Researcher: How does the starting nanobody sit on its target, a DUF3168 domain-containing protein from Bacillaceae?

Target: MMNLLKYLFTLLSQAQKPVYFEQAPEKDSITLAPPKFPYIVFKLPDSLNVENDRQDYSLIIDIWDNRTDTTALENLTSQVDKLLYRLRVTDMNQFLMFERENRLMIPDEDTSIKRRQLQYTVKQYER

Starting nanobody: DVQLVESGGGLVQAGGSLGLSCAASGTINSDTIVGWYRQAPGKQREMVATSADVDLTIYADSAKGRFTISRDNAKNTVYLQMNSLKPEDTAVYYCNYGKIYRWYVGDQYWGQGTQVTVSS

Here is the predicted structure of the unmutated complex.
């Protein structure tokens, strides 16, 4: 789990936007200001032991923005998806396969807030 | 604020090798993501290699097998060894630095860049 978290932080940082695990804080602990839009939040809410040597994780990635024109948000969502789409990782003591399940536009009660969600299954095989 | 200073760029013939270095004013440890990005004229800046720890390295497909990122945490320095250089490797190479704080990676820092030119 810890290696997967560090890997995801490293991978998602290529988007060159703030990346948070589970939730964005009210204040970024470095800048002491609210998280700068656009930003990325990822979650690993579930895991399932499928076989003795395989575990599946649900990976949920939210991309948040506050601009009326959502073109840049859509482009960022596609950029993030491209980093993860059918990704296979064999360089660790494990083999990981990423499978994209969904790409969603999720409305917010505050209409100035825009949210896109990517959902993946991460299949982890023991080596 | 972290300052990053790249060095080692220059002109090299195709097939040659070049080593880049980046001195950081901030600490590089197991919670530091460092990397090399490049930008060719008319193109967007792209990742070449990133490292979050000695054993966690991600390379672009164009760099695999030819380029090696390494880090000397004691000297707060990041390196990129580039072998078998091709004209398409011509670009400004930028050092990148970010920290993993508890549950996030916030703002990232960049150097001024160093020019690499590969002649045929």
């Amino acid at each position: 789990m810890m290696n997967l978290l560090k890997y995801l932080f490293t991978l998602l940082s290529q988007a060159q936007k703030p990346v948070y695990f589970e939730q964005a804080p009210e204040k970024d602990s470095i800048t002491l200001a609210p998280p700068k839009f656009p930003y990325i939040v990822f979650k690993l809410p579930d895991s399932l032991n499928v076989e003795n040597d395989r575990q599946d994780y649900s990976l949920i990635i939210d991309i948040w923005d506050n601009r009326t024109d959502t073109t840049a948000l859509e482009n960022l969502t596609s950029q993030v998806d491209k980093l993860l789409y059918r990704l296979r990782v064999t360089d660790m003591n494990q083999f990981l396969m990423f499978e994209r399940e969904n790409r969603l536009m999720i409305p917010d009660e505050d209409t100035s807030i825009k949210r896109r969600q990517l959902q993946y299954t991460v299949k982890q095989y023991e080596r | 604020d972290v300052q990053l200073v790249e060095s080692g760029g220059g002109l090299v013939q195709a097939g040659g090798s070049l080593g880049l270095s980046c001195a950081a004013s901030g600490t590089i440890n197991s919670d530091t993501i460092v990397g090399w990005y490049r930008q060719a004229p008319g193109k967007q800046r792209e990742m070449v290699a990133t490292s979050a720890d000695v054993d966690l390295t991600i390379y672009a497909d164009s760099a695999k097998g030819r380029f090696t990122i390494s880090r000397d945490n004691a000297k707060n320095t990041v390196y990129l060894q580039m072998n078998s250089l091709k004209p398409e490797d011509t670009a400004v190479y930028y050092c990148n630095y970010g920290k993993i704080y508890r549950w996030y990676v916030g703002d990232q820092y960049w150097g001024q860049g160093t020019q690499v030119t590969v002649s045929s």

Modeller: All structures here are computer models, and all effects on binding are predicted from them, not measured. Numbering runs sequentially along each chain, without an antibody scheme.

CDR1 and CDR2 cover a target helix. The binder's Ile33 lies against the target's Phe9 and Thr10, Leu56 and Ile58 both meet Tyr7 and Thr10, and Asp53 forms a salt bridge with Lys6. In CDR3, Trp103 and Val105 pair backbone to backbone with Phe21 and Val19 of a target strand, while Tyr101 and Tyr104 reach the target loop around Ile30.

Researcher: What happens with A52G and Y104R?

Modeller: This variant is expected to be a stronger binder and becomes the parent sequence. Arg104 gives up the tyrosine's hydrogen bonds to target Ser29 and Ile30, but stays against Tyr20 and Ile30 and pairs its positive charge with Asp28. In CDR2, Gly52 loses most of alanine's contact with target Lys6 and Thr10, while the binder's Thr50 now meets Thr10. Removing the methyl may let CDR2 settle closer, though neither change can be credited alone.

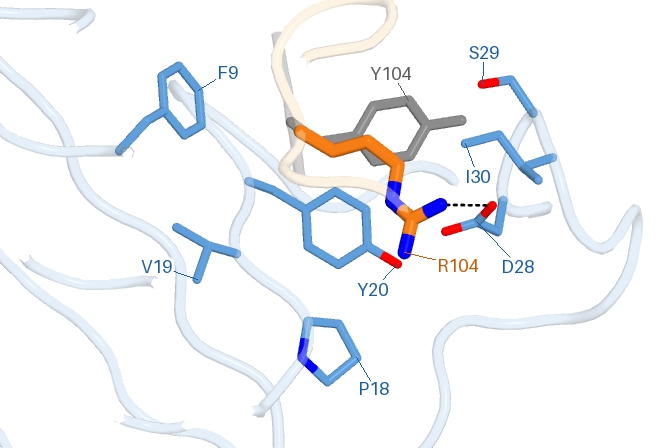
Y104R, with the old side chain gray, the new one orange and target residues, including Tyr20, Asp28 and Ile30, blue. Only one of the repeated predictions is pictured each time, with dashes for its possible hydrogen bonds; only those that persist from model to model count as bonds in the text.

Researcher: What about I33A with T50A?

Modeller: The pair is predicted to be strongly deleterious and is dropped. In the parent sequence, Ile33 of CDR1 covers target Phe9 and Thr10, and Thr50 of CDR2 also meets Thr10. The variant cannot be placed reliably, perhaps because two alanines leave too little surface against the helix.

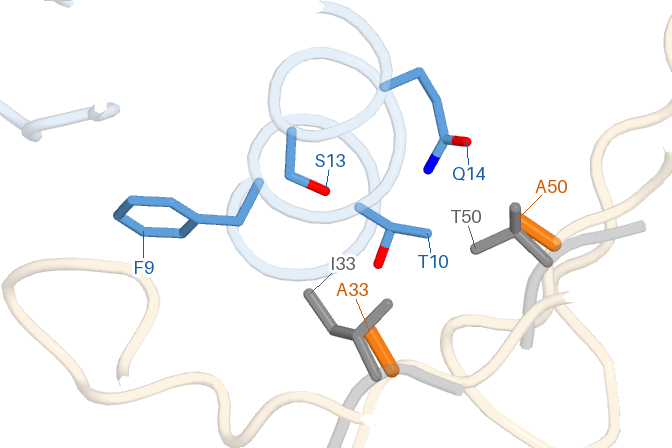
I33A and T50A beside target Phe9, Thr10, Ser13 and Gln14.

Researcher: And G52D with I58T, both in CDR2?

Modeller: A much weaker binder is expected, so the parent sequence stays. No dependable arrangement emerges, leaving only the old contacts to reason from. Ile58 rests on target Tyr7, Thr10 and Leu11, a largely nonpolar patch that threonine would probably cover less well. Aspartate also adds bulk and charge where Gly52 only grazes the helix.

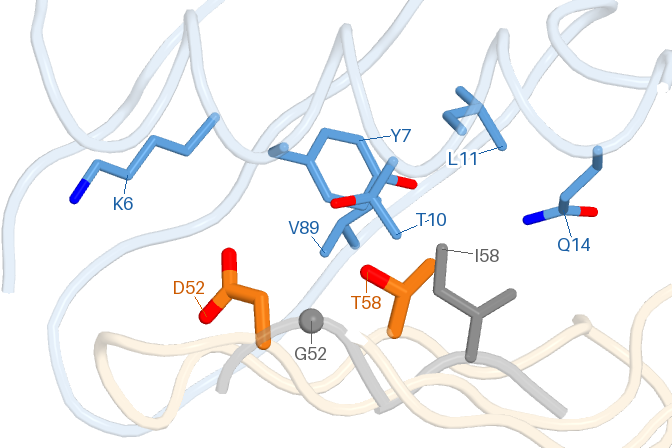
I58T and G52D with target Lys6, Tyr7, Thr10 and Leu11.

Researcher: How do G52T and R102T fare?

Modeller: They are predicted to be deleterious and are not kept. Thr52 gains contact with target Thr10, but the binder's Leu56 loses it, suggesting that a side chain at 52 disturbs how CDR2 sits. A salt bridge also appears between binder Asp31 and target Lys6, without rescuing the variant. Position 102 in CDR3 makes no lasting contact as either residue, so its share is unclear.

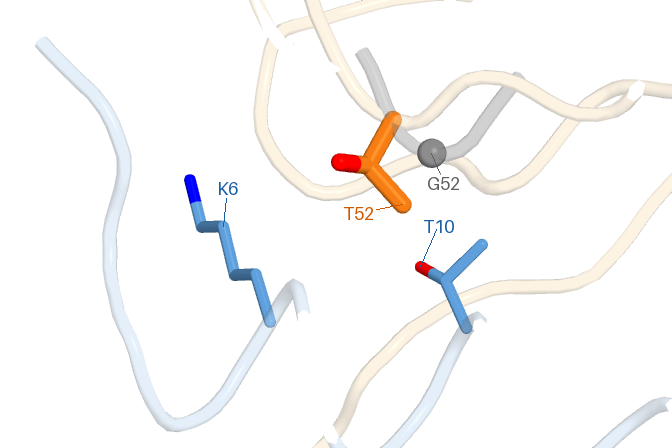
G52T next to target Lys6 and Thr10.

Researcher: What do S51Y and Y101K do?

Modeller: That variant is expected to be a far weaker binder and is set aside. Ser51 in CDR2 only skims target Thr10, and there may be no room for tyrosine. In CDR3, lysine removes the ring that lies on target Ile30. Either could be responsible, since the new complex is too uncertain to interpret.

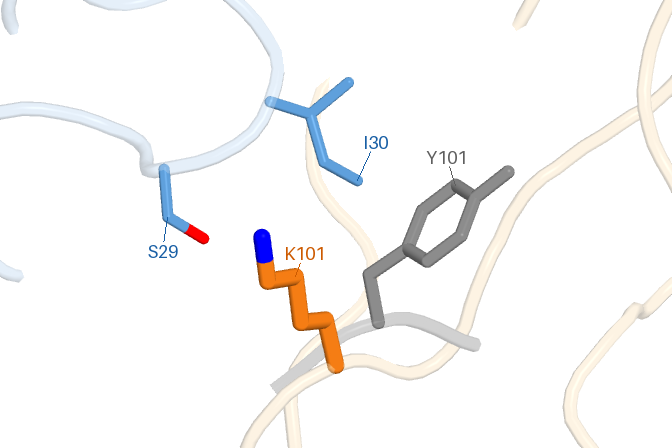
Y101K near target Ser29 and Ile30.

Researcher: What about G52L with L56Q?

Modeller: These CDR2 changes are predicted to be highly deleterious, and neither is kept. Leu56 lies across target Lys6, Tyr7 and Thr10, whose carbon-rich surfaces probably suit it better than a polar glutamine. Leucine at 52 could also crowd the helix. Both ideas are inferences, as the variant has no trustworthy placement.

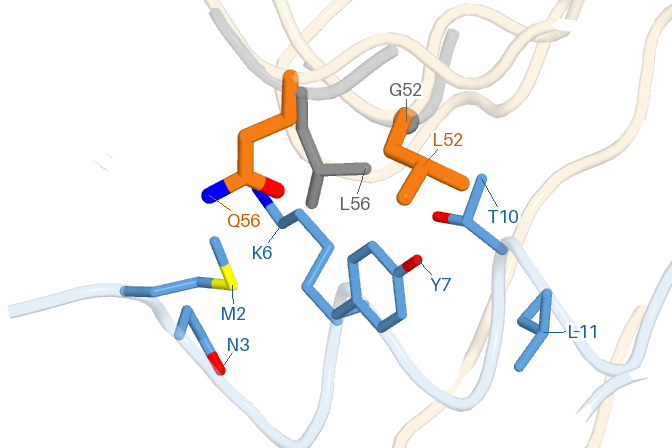
L56Q and G52L, laid onto the parent sequence's pose, with target Lys6, Tyr7 and Thr10.

Researcher: And T50S with W103N?

Modeller: The combination is predicted to be beneficial and gives the new parent sequence. Asn103 keeps the backbone hydrogen bond and packing with target Phe21, but lacks the contacts that tryptophan has by now made with Leu5 and Phe9. Ser50 retains little contact with target Thr10. Meanwhile, framework residues Tyr37 and Arg45 engage target Gln16, by packing and hydrogen bonding respectively. Those gains may offset the lost bulk, but the two changes cannot be separated.

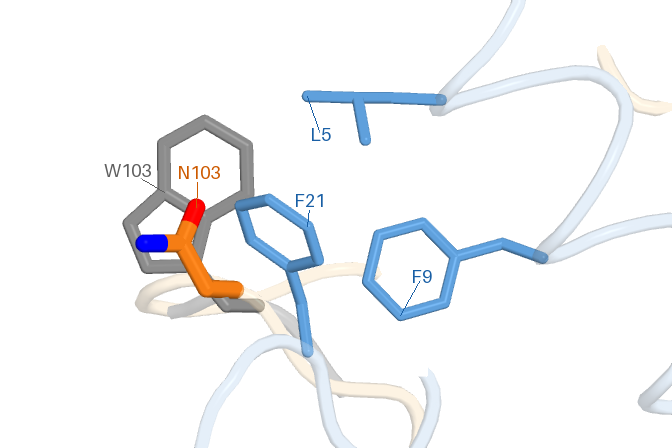
W103N with target Leu5, Phe9 and Phe21.

Researcher: What does L56F do alone?

Modeller: It is expected to give a much weaker binder, so leucine stays. Phenylalanine meets the same target residues, Lys6, Tyr7 and Thr10, so the contacts do not explain the drop. Possibly this part of CDR2 fits the helix better with a branched side chain than a broad, flat ring.

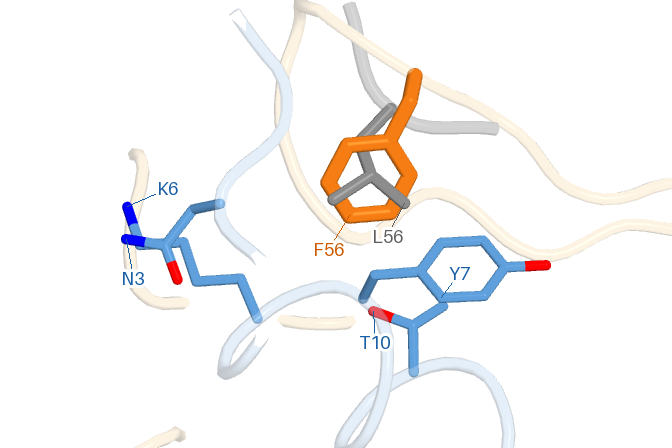
L56F against target Lys6, Tyr7 and Thr10.

Researcher: And V105L, in CDR3?

Modeller: A stronger binder is expected, and Leu105 joins the parent sequence. Like valine, it touches target Phe9 and makes the backbone hydrogen bond with Val19, but its longer side chain also reaches Ser13 and Val19. It probably fills the space between helix and strand more completely. The predicted gain comes despite losing the contacts of binder Tyr37 and Arg45 with target Gln16.

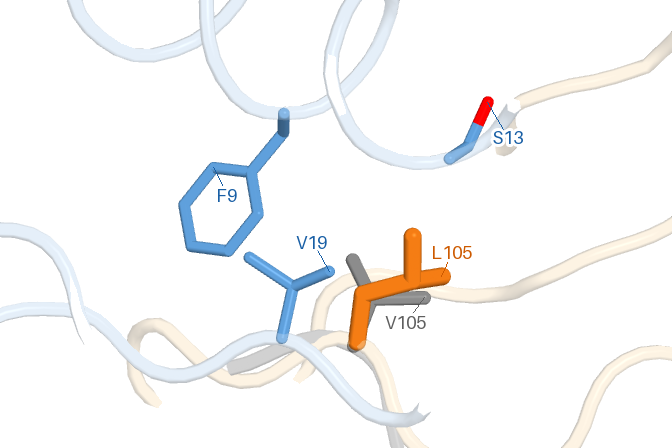
V105L among target Phe9, Ser13 and Val19.

Researcher: What comes of S30A with N103M?

Modeller: They are predicted to be roughly neutral, and the parent sequence stands. Position 30 in CDR1 keeps its backbone hydrogen bond to target Lys6, and Met103 keeps both the backbone bond and the packing with target Phe21. Main-chain bonds can survive a side-chain swap, which may explain the tolerance. Binder Ile33 also picks up target Ser13, with no evident net benefit.

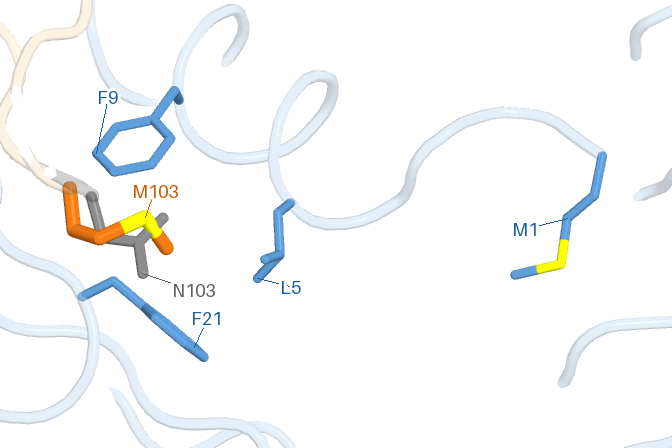
N103M near target Leu5, Phe9 and Phe21.

Researcher: How about D31Q and L105Q?

Modeller: This variant is expected to be a weaker binder and is dropped. Gln105 holds on to target Phe9 and the backbone bond with Val19, but loses leucine's packing against Ser13 and Val19. That loss is a plausible cause, though it is not isolated. In CDR1, Gln31 merely brushes target Lys6, where Asp31 has no lasting contact. Binder Tyr37 and Arg45 return to target Gln16 without making up the difference.

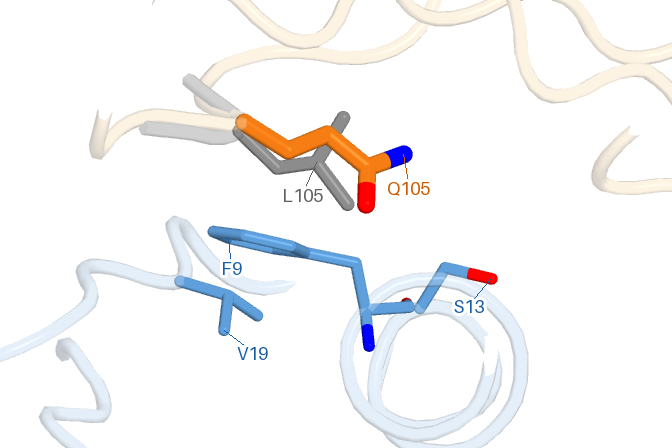
L105Q with target Phe9, Ser13 and Val19.

Researcher: And I33P with L105A?

Modeller: Together they are predicted to be severely deleterious, so both are discarded. Ile33 and Leu105 each lean on target Phe9, from CDR1 and CDR3 respectively, and shrinking both probably leaves that ring poorly covered. Proline could also distort the backbone. There is no reliable model of the complex to settle which matters.

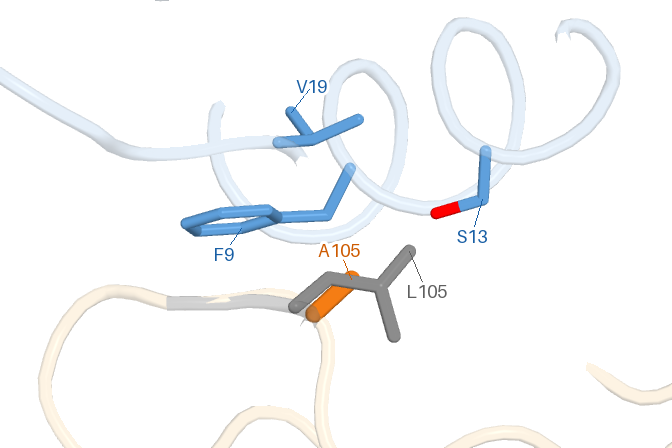
L105A beside target Phe9, Ser13 and Val19.

Researcher: What about S50T with G98I?

Modeller: This pair is predicted to be beneficial, and both changes enter the parent sequence. Restoring threonine's methyl in CDR2 brings back packing against target Thr10. In CDR3, Ile98 just reaches target Ser13, where glycine has no consistent contact, while Asn103 stops packing against target Phe21. Better coverage of the helix may help, but serine at 50 also belongs to an earlier favorable pair, so threonine cannot be assumed to drive the gain.

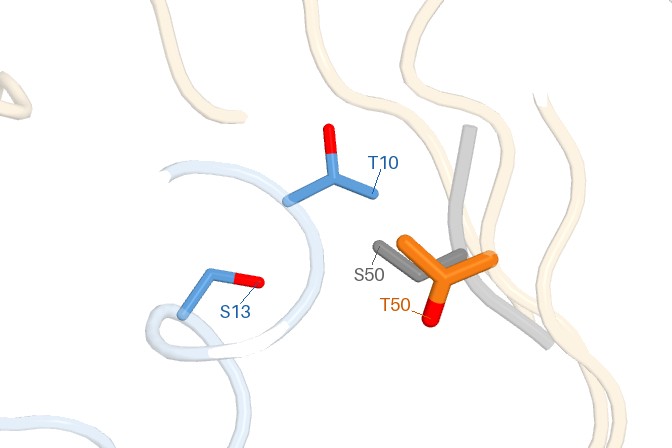
S50T next to target Thr10 and Ser13.

Researcher: What does the reversal R104Y do?

Modeller: It is predicted to be about neutral, and Arg104 stays. Tyrosine keeps contact with target Tyr20 but loses Asp28, including the salt bridge, and Ile30. The charge pair therefore seems dispensable here. That hints at a role for A52G in the earlier gain, although the surrounding sequence has since changed.

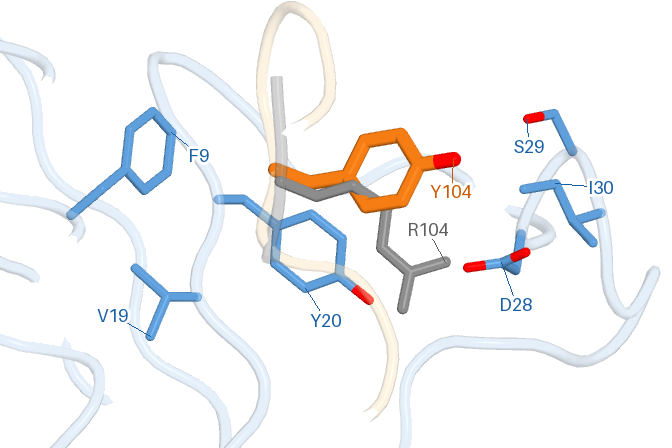
R104Y with target Tyr20, Asp28, Ser29 and Ile30.

Researcher: And N103G?

Modeller: The result is expected to be a far weaker binder, so asparagine remains. Asn103's only steady contact is now its backbone bond with target Phe21, which glycine could in principle make, yet the variant finds no convincing position. Since tryptophan, asparagine and methionine all support that bond, glycine may leave this stretch of CDR3 too flexible to pair with the strand.

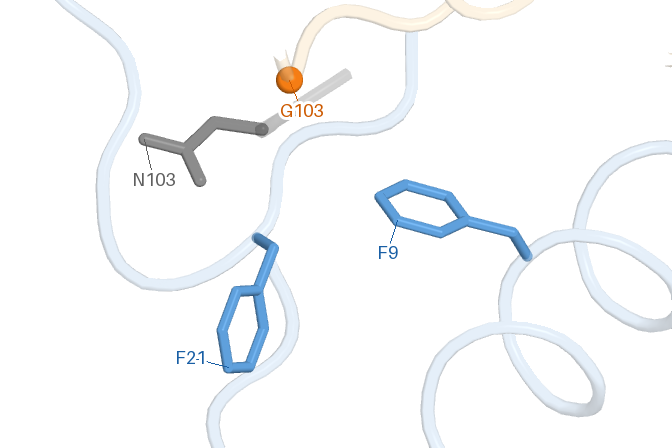
N103G, laid onto the parent sequence's pose, near target Phe9 and Phe21.

Researcher: What happens with D107P?

Modeller: It is predicted to be deleterious and is not adopted. Neither residue at this CDR3 position holds a steady target contact, but the binder shifts. Its Ile58 leaves target Tyr7 and Leu11, Ile33 trades Thr10 for Lys6, and framework Arg45 reaches target Asp28 and Ile30. Proline's rigid backbone may reshape CDR3 and so unseat the binder from part of the helix.

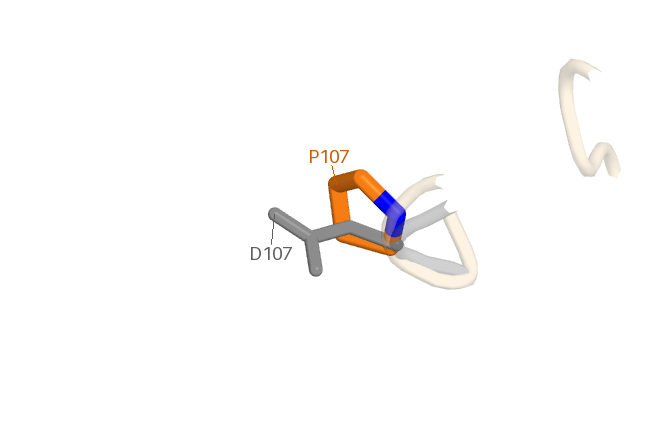
D107P, with the old binder laid onto the new pose and no target residue close enough to draw.

Researcher: Which design is best overall?

Modeller: The one carrying A52G, G98I, W103N, Y104R and V105L, with Thr50 restored. It is expected to be a much stronger binder than the start, and its interface is modelled with confidence.

Its sequence: DVQLVESGGGLVQAGGSLGLSCAASGTINSDTIVGWYRQAPGKQREMVATSGDVDLTIYADSAKGRFTISRDNAKNTVYLQMNSLKPEDTAVYYCNYIKIYRNRLGDQYWGQGTQVTVSS

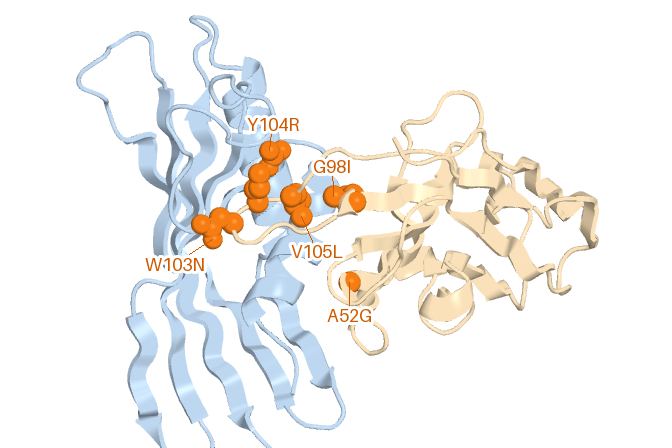
The whole final complex, with the target pale blue, the binder pale orange and side chains that differ from the start as orange spheres.

Researcher: So what does this target want from a binder?

Modeller: The predictions favor closely fitted aliphatic side chains along the target helix: Ile33 on Phe9 and Thr10, Leu56 and Ile58 around Tyr7, and Leu105 between Phe9, Ser13 and Val19. Single changes support the two leucines most directly. The best design also has glycine at 52, Thr50 paired with Ile98, Asp53 opposite target Lys6, and Tyr101 on target Ile30.

Along the target strand, the predictions favor backbone pairing from binder positions 103 and 105. Asparagine or methionine serves at 103, and arginine or tyrosine at 104. They argue against phenylalanine at 56, glycine at 103 and proline at 107. From paired changes only, they also disfavor bulk at 51 or 52, lysine at 101, and smaller or more polar residues at 33, 56, 58 and 105.